Reading a minibinder's interface with HPr

A histidine on a surface loop carries the phosphoryl group that the phosphocarrier protein HPr passes along during bacterial sugar uptake. HPr from Bacillota is the target here, and the binder is a helical miniprotein of 92 residues.

Target sequence: MKSKIVEVKNATGLHARPASGFAKLATAQKCEVFLEKDGNKINAKSILGILTLAIGQGSKVTIITDGVNEEASLKELVDFVGQLED

Starting binder: SNNATPREKREARQLQLDLIPVILQLIDEVKRINLGGSPALERARKIFIGQLKGAHAEVKAMAAEPEVDVAGFRRFFRNLAKFFRAIHGKLQ

Modelled complex:
């Protein structure tokens, strides 16, 4: 299991299209993928799960990968969030 | 009065437009949740899908307006976020 805290800097955060994009990228990973914010941990392969965290601009969230290729998957998911633009 | 900046209006409009396909994707995800054959949960699912379809229609109507009501949309989005949590808590 690997994890990293990231700050979401784009204006819309992980809502709507960025949430859909993150869920799609997470689903492509061979490992389990979770997001955690304010003590709430959800399955990041579910768009419903991501939307429940209400991740806005300036939010700090933990990306968690667990399983096959977890280190590479974590890097890819962290980079996705870091590259979000509106 | 709504004193939103041009940037705030632009960002709210973009989120309105992005929510339209995302609510449809969410409806499809909710339809596929395994409810273990529970009649009570199947009834709740039908109600939630109806409500999501209503939210989809509402945000489409907002996106069709020439001017963005940022305060009105923020209120809608806050209520929608609460609703996403209610669906997740009931069906997941």
């Amino acid at each position: 299991m690997k994890s990293k805290i990231v700050e979401v800097k784009n204006a819309t955060g992980l809502h709507a299209r960025p949430a859909s994009g993150f869920a799609k990228l997470a689903t492509a990973q061979k490992c389990e993928v979770f997001l955690e914010k304010d003590g709430n941990k959800i399955n990041a392969k579910s768009i419903l799960g991501i939307l429940t965290l209400a991740i806005g601009q300036g939010s700090k969230v933990t990306i968690i990968t667990d399983g096959v290729n977890e280190e590479a998957s974590l890097k890819e998911l962290v980079d996705f969030v870091g590259q979000l633009e509106d | 009065s709504n004193n939103a900046t041009p940037r705030e209006k632009r960002e709210a409009r973009q989120l309105q437009l992005d929510l339209i396909p995302v609510i449809l994707q969410l409806i499809d995800e909710v339809k596929r949740i395994n409810l273990g054959g529970s009649p009570a949960l199947e009834r709740a699912r039908k109600i939630f899908i109806g409500q999501l379809k209503g939210a989809h229609a509402e945000v489409k109507a907002m996106a069709a307006e020439p001017e963005v009501d940022v305060a009105g949309f923020r209120r809608f989005f806050r209520n929608l976020a609460k609703f996403f949590r209610a669906i997740h808590g009931k069906l997941q």

All structures and binding changes come from a model's predictions of each variant's interface, and none is measured.

What does p.Glu29His do in the binder's first helix? Computed binding drops sharply. The glutamate hydrogen-bonds to target Ser46 and the backbone of Ile47 and Leu48. Histidine probably cannot reproduce this arrangement, though the variant has no reliably modelled pose to inspect.

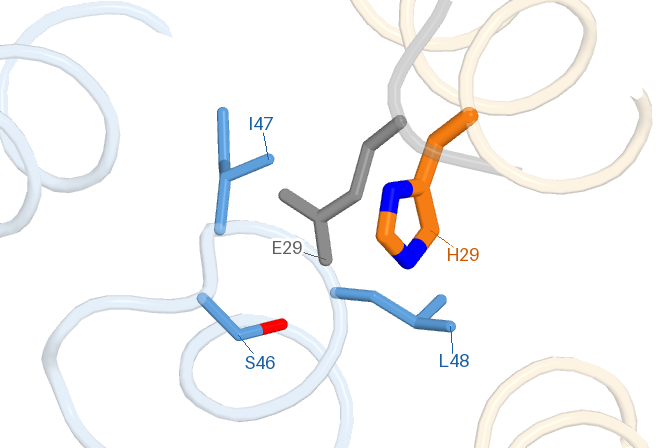
Binder p.Glu29His with target Ser46, Ile47 and Leu48, showing the old side chain in gray, the new in orange and the target's residues in blue. Only one of the repeated predictions is pictured each time, with dashes for its possible hydrogen bonds; the text counts only contacts that most of the models share.

How does p.Gln25Glu fare, one turn away? It brings a predicted gain and becomes the running best. Both side chains hydrogen-bond to target Ser20 and rest against Ile47, which binder Glu29 now touches too. A charged acceptor may strengthen the bond to serine.

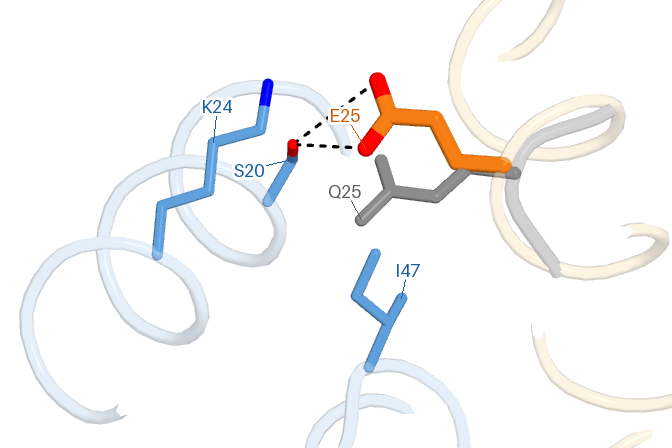
Binder p.Gln25Glu with target Ser20, Lys24 and Ile47.

What follows from p.Asp18Gln in the same helix? It is expected to reduce affinity. Glutamine lies against target Ala16 and Arg17 but loses aspartate's salt bridge to that arginine, and binder Glu11 leaves target Ala11. Packing seems a poor substitute for the charge pair, and Asp18 stays.

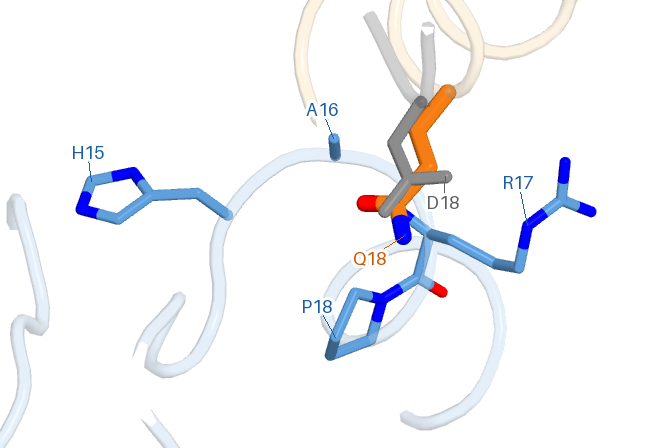
Binder p.Asp18Gln with target His15, Ala16, Arg17 and Pro18.

In the third helix, what does p.Phe84Leu change? Computed binding goes up, and the mutation is kept. Phenylalanine contacts target Leu51, whereas leucine reaches Leu48 as well. Binder Leu26 also gains target Ile47 and Leu51, although binder Glu11, Glu29 and Ile87 lose packing contacts. The smaller side chain may let the hydrophobic surfaces settle together.

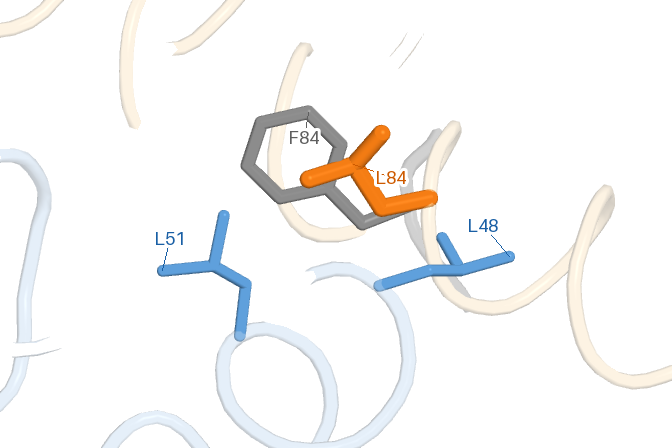
Binder p.Phe84Leu with target Leu48 and Leu51.

What happens when p.Glu29Gln replaces an acid with its amide? The predicted loss is large. Glutamine keeps the hydrogen bonds to target Ser46 and the Leu48 backbone but loses the one to Ile47. Glutamate can accept from backbone NH groups through both oxygens, which may explain the difference.

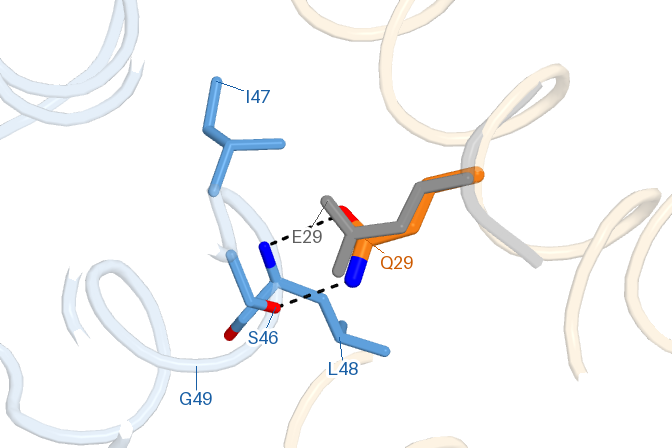
Binder p.Glu29Gln with target Ser46, Ile47, Leu48 and Gly49.

How does p.Glu29Asp + p.Leu84Phe compare with the running best? Computed binding falls far below it. The shorter aspartate also misses the backbone of target Ile47. Meanwhile, phenylalanine gives up target Leu48, and binder Leu26 loses target Leu51. Both mutations may contribute, since the second undoes an earlier predicted gain.

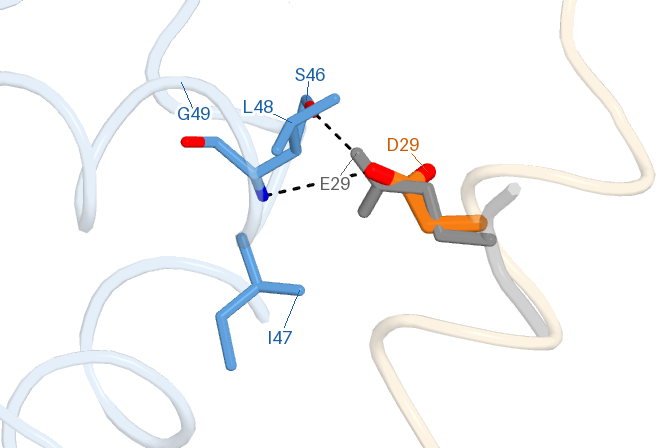
Binder p.Glu29Asp with target Ser46, Ile47, Leu48 and Gly49.

What comes of p.Phe77Leu in the third helix? Computed binding goes down, so phenylalanine stays. Its ring lies against target His15, while leucine finds no lasting contact, perhaps for lack of reach.

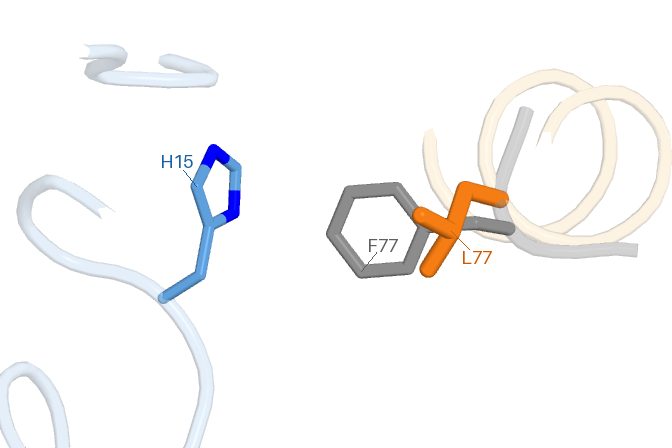
Binder p.Phe77Leu with target His15.

Does p.Gln14Arg in the first helix make a difference? Predicted affinity is about the same, and the mutation is set aside. Glutamine has no stable partner on the target. Arginine touches target Asp86, but the opposite charges form no salt bridge.

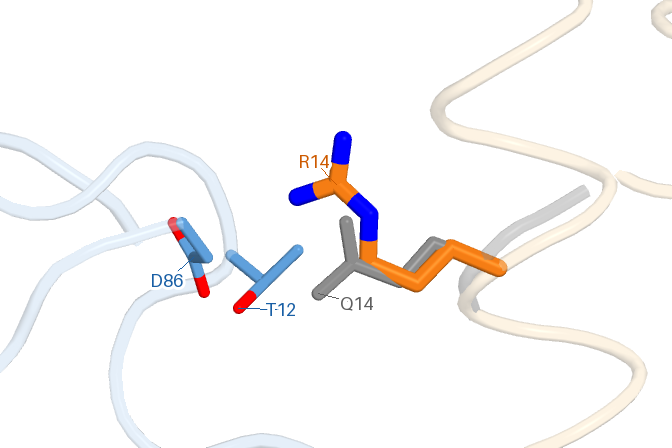
Binder p.Gln14Arg with target Thr12 and Asp86.

What about p.Gln14Glu + p.Leu26Tyr? The pair is expected to reduce affinity greatly, and the binder can no longer be placed with confidence. Leu26 sits against target Ile47, Leu48 and Leu51, where tyrosine may be too bulky. Glu14 might also repel target Asp86, and this trial cannot separate the effects.

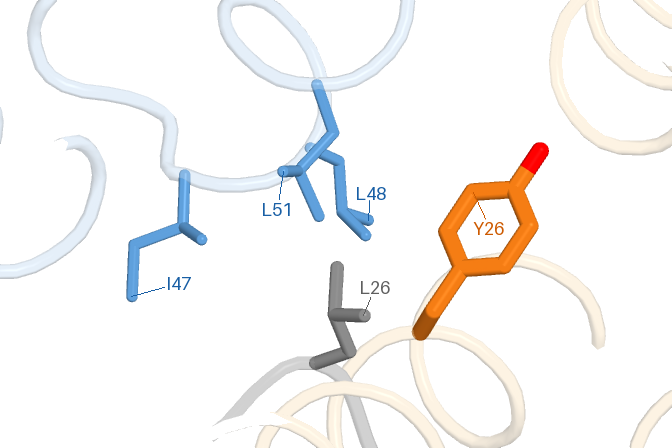
Binder p.Leu26Tyr with target Ile47, Leu48 and Leu51.

Where does p.Asp18Tyr + p.Val22Phe lead? It gives a large predicted loss, with no trustworthy pose. The pair removes the acid that meets target Arg17 and enlarges a first-helix valine lying against target Ala16 and Ile47. Lost charge, crowding or both could be responsible.

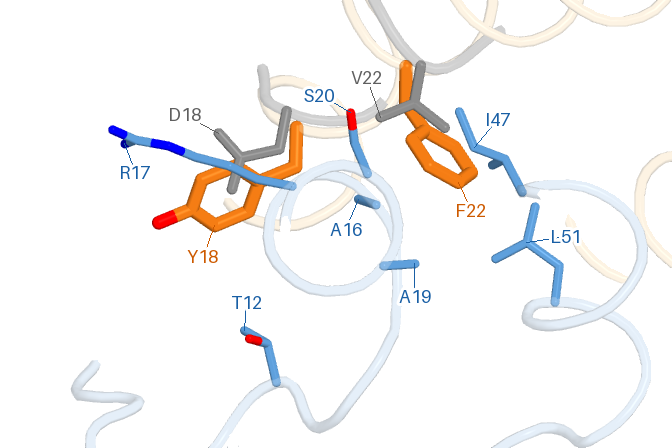
Binder p.Asp18Tyr + p.Val22Phe with target residues including Ala16, Arg17 and Ile47.

Near the binder's amino terminus, what does p.Arg7Lys do? Computed binding holds level, and Arg7 stays. Neither side chain keeps contact with the target, and the positive charge is preserved.

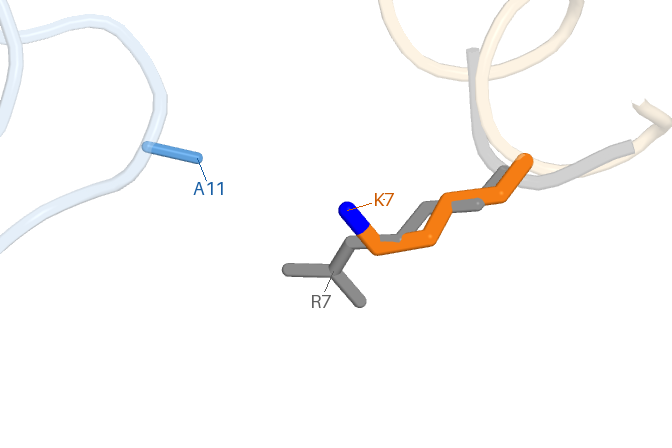
Binder p.Arg7Lys with target Ala11.

How does the design respond to p.Ala81Leu in the third helix? The mutation is expected to enhance affinity and joins the running best. Alanine makes no lasting contact, while leucine just grazes target Leu51 and Ala54. It may fill spare space, but such light contact explains the result only partly.

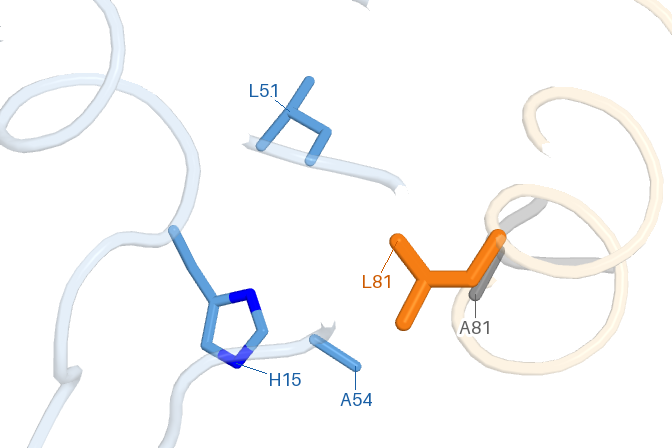
Binder p.Ala81Leu with target His15, Leu51 and Ala54.

What results from p.Glu11Leu + p.Leu26Val in the first helix? Computed binding rises, and both are carried forward. Leu11 keeps glutamate's contact with target Ala11, while Val26 only brushes target Ile47, Leu48 and Leu51. Elsewhere, binder Leu15 gains target Thr12, and binder Leu81 settles against target Thr52 and Ala54. The helices may seat better, though neither mutation can be credited alone.

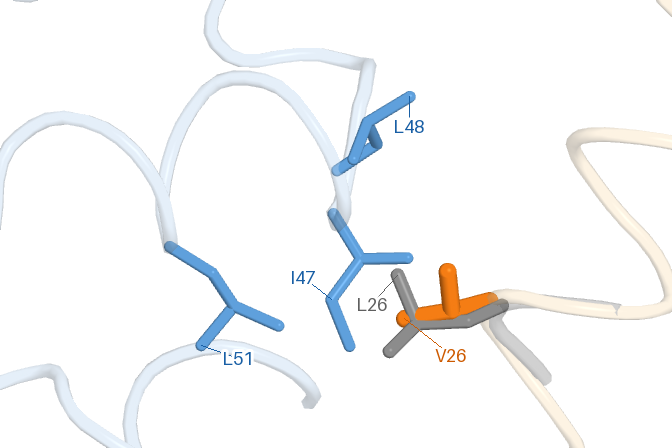
Binder p.Leu26Val with target Ile47, Leu48 and Leu51.

What is the effect of p.Arg85Lys in the third helix? Predicted affinity hardly moves, and arginine is retained. Lysine still touches target Thr52 but lacks arginine's hydrogen bond to its backbone, and the new contacts of binder Leu15 and Leu81 lapse. These interactions appear dispensable here.

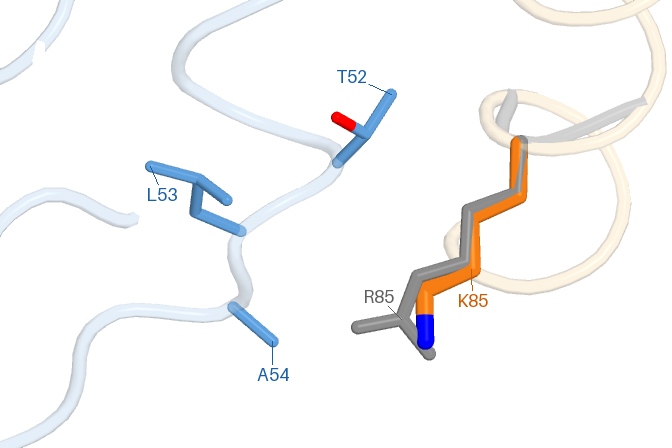
Binder p.Arg85Lys with target Thr52, Leu53 and Ala54.

How does p.Glu29Leu turn out? The result is a predicted loss. Leucine rests against target Ser46 and Leu48 but makes none of glutamate's hydrogen bonds. The contacts do not explain why this costs less than the polar replacements do in earlier designs.

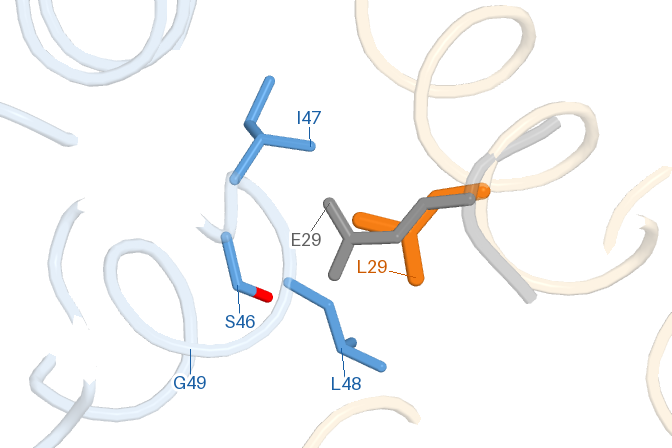
Binder p.Glu29Leu with target Ser46, Ile47, Leu48 and Gly49.

What does p.Phe77Leu do in the present running best? This time computed binding is essentially unchanged, and the mutation is not kept. Contact with target His15 again disappears, and binder Leu15 loses target Thr12. The intervening mutations may have made the design less dependent on the ring.

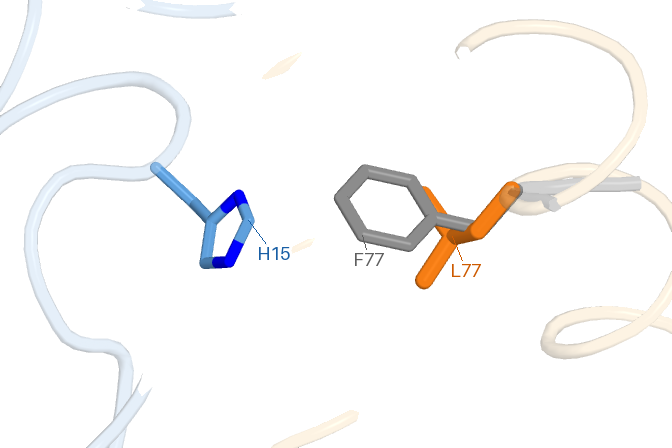
Binder p.Phe77Leu with target His15.

And what does p.Phe77Tyr bring? No clear change in affinity is predicted, so Phe77 remains. Tyrosine keeps the packing against target His15 and adds a hydrogen bond to it. Binder Leu15 trades target Thr12 for His15, while binder Leu81 loses target Thr52 and Ala54, so the changes may offset one another.

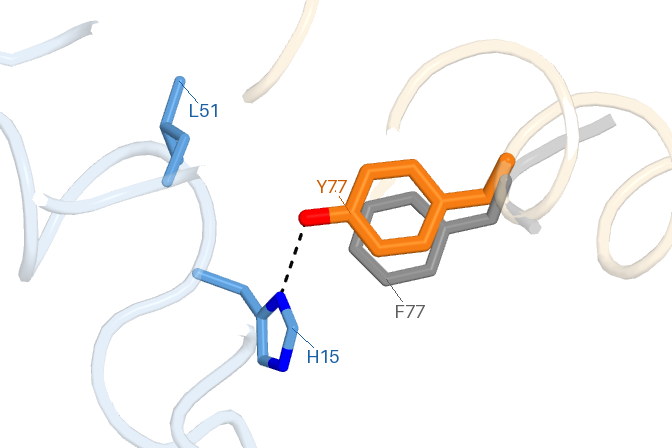
Binder p.Phe77Tyr with target His15 and Leu51.

The best design overall carries p.Glu11Leu + p.Gln25Glu + p.Leu26Val + p.Ala81Leu + p.Phe84Leu. Its interface is confidently modelled, and its computed binding is far above that of the start.

Final binder: SNNATPREKRLARQLQLDLIPVILEVIDEVKRINLGGSPALERARKIFIGQLKGAHAEVKAMAAEPEVDVAGFRRFFRNLLKFLRAIHGKLQ

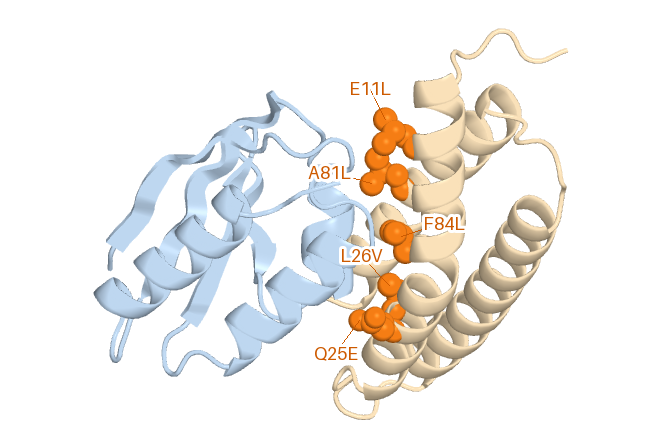
The final complex, with the target pale blue, the binder pale orange and side chains that differ from the start as orange spheres.

Against this target, the predictions favor a row of acids along the binder's first helix: Asp18 for target Arg17, Glu25 for target Ser20, and especially Glu29 for target Ser46 and the backbone of Ile47 and Leu48. At binder position 29, both charge and reach appear to matter.

They also favor aliphatic side chains around the target's hydrophobic patch from Ile47 to Ala54, with leucine at binder positions 81 and 84. Valine at 26 is favored together with leucine at 11. Phenylalanine or tyrosine at 77 suits target His15, although the need for a ring depends on the rest of the design, and the single mutations at binder positions 7, 14 and 85 make little predicted difference. The predictions argue against replacing Glu29, neutralizing Asp18 or returning phenylalanine to 84. Aromatic rings at binder positions 22 and 26 also look risky, though that evidence comes only from paired mutations.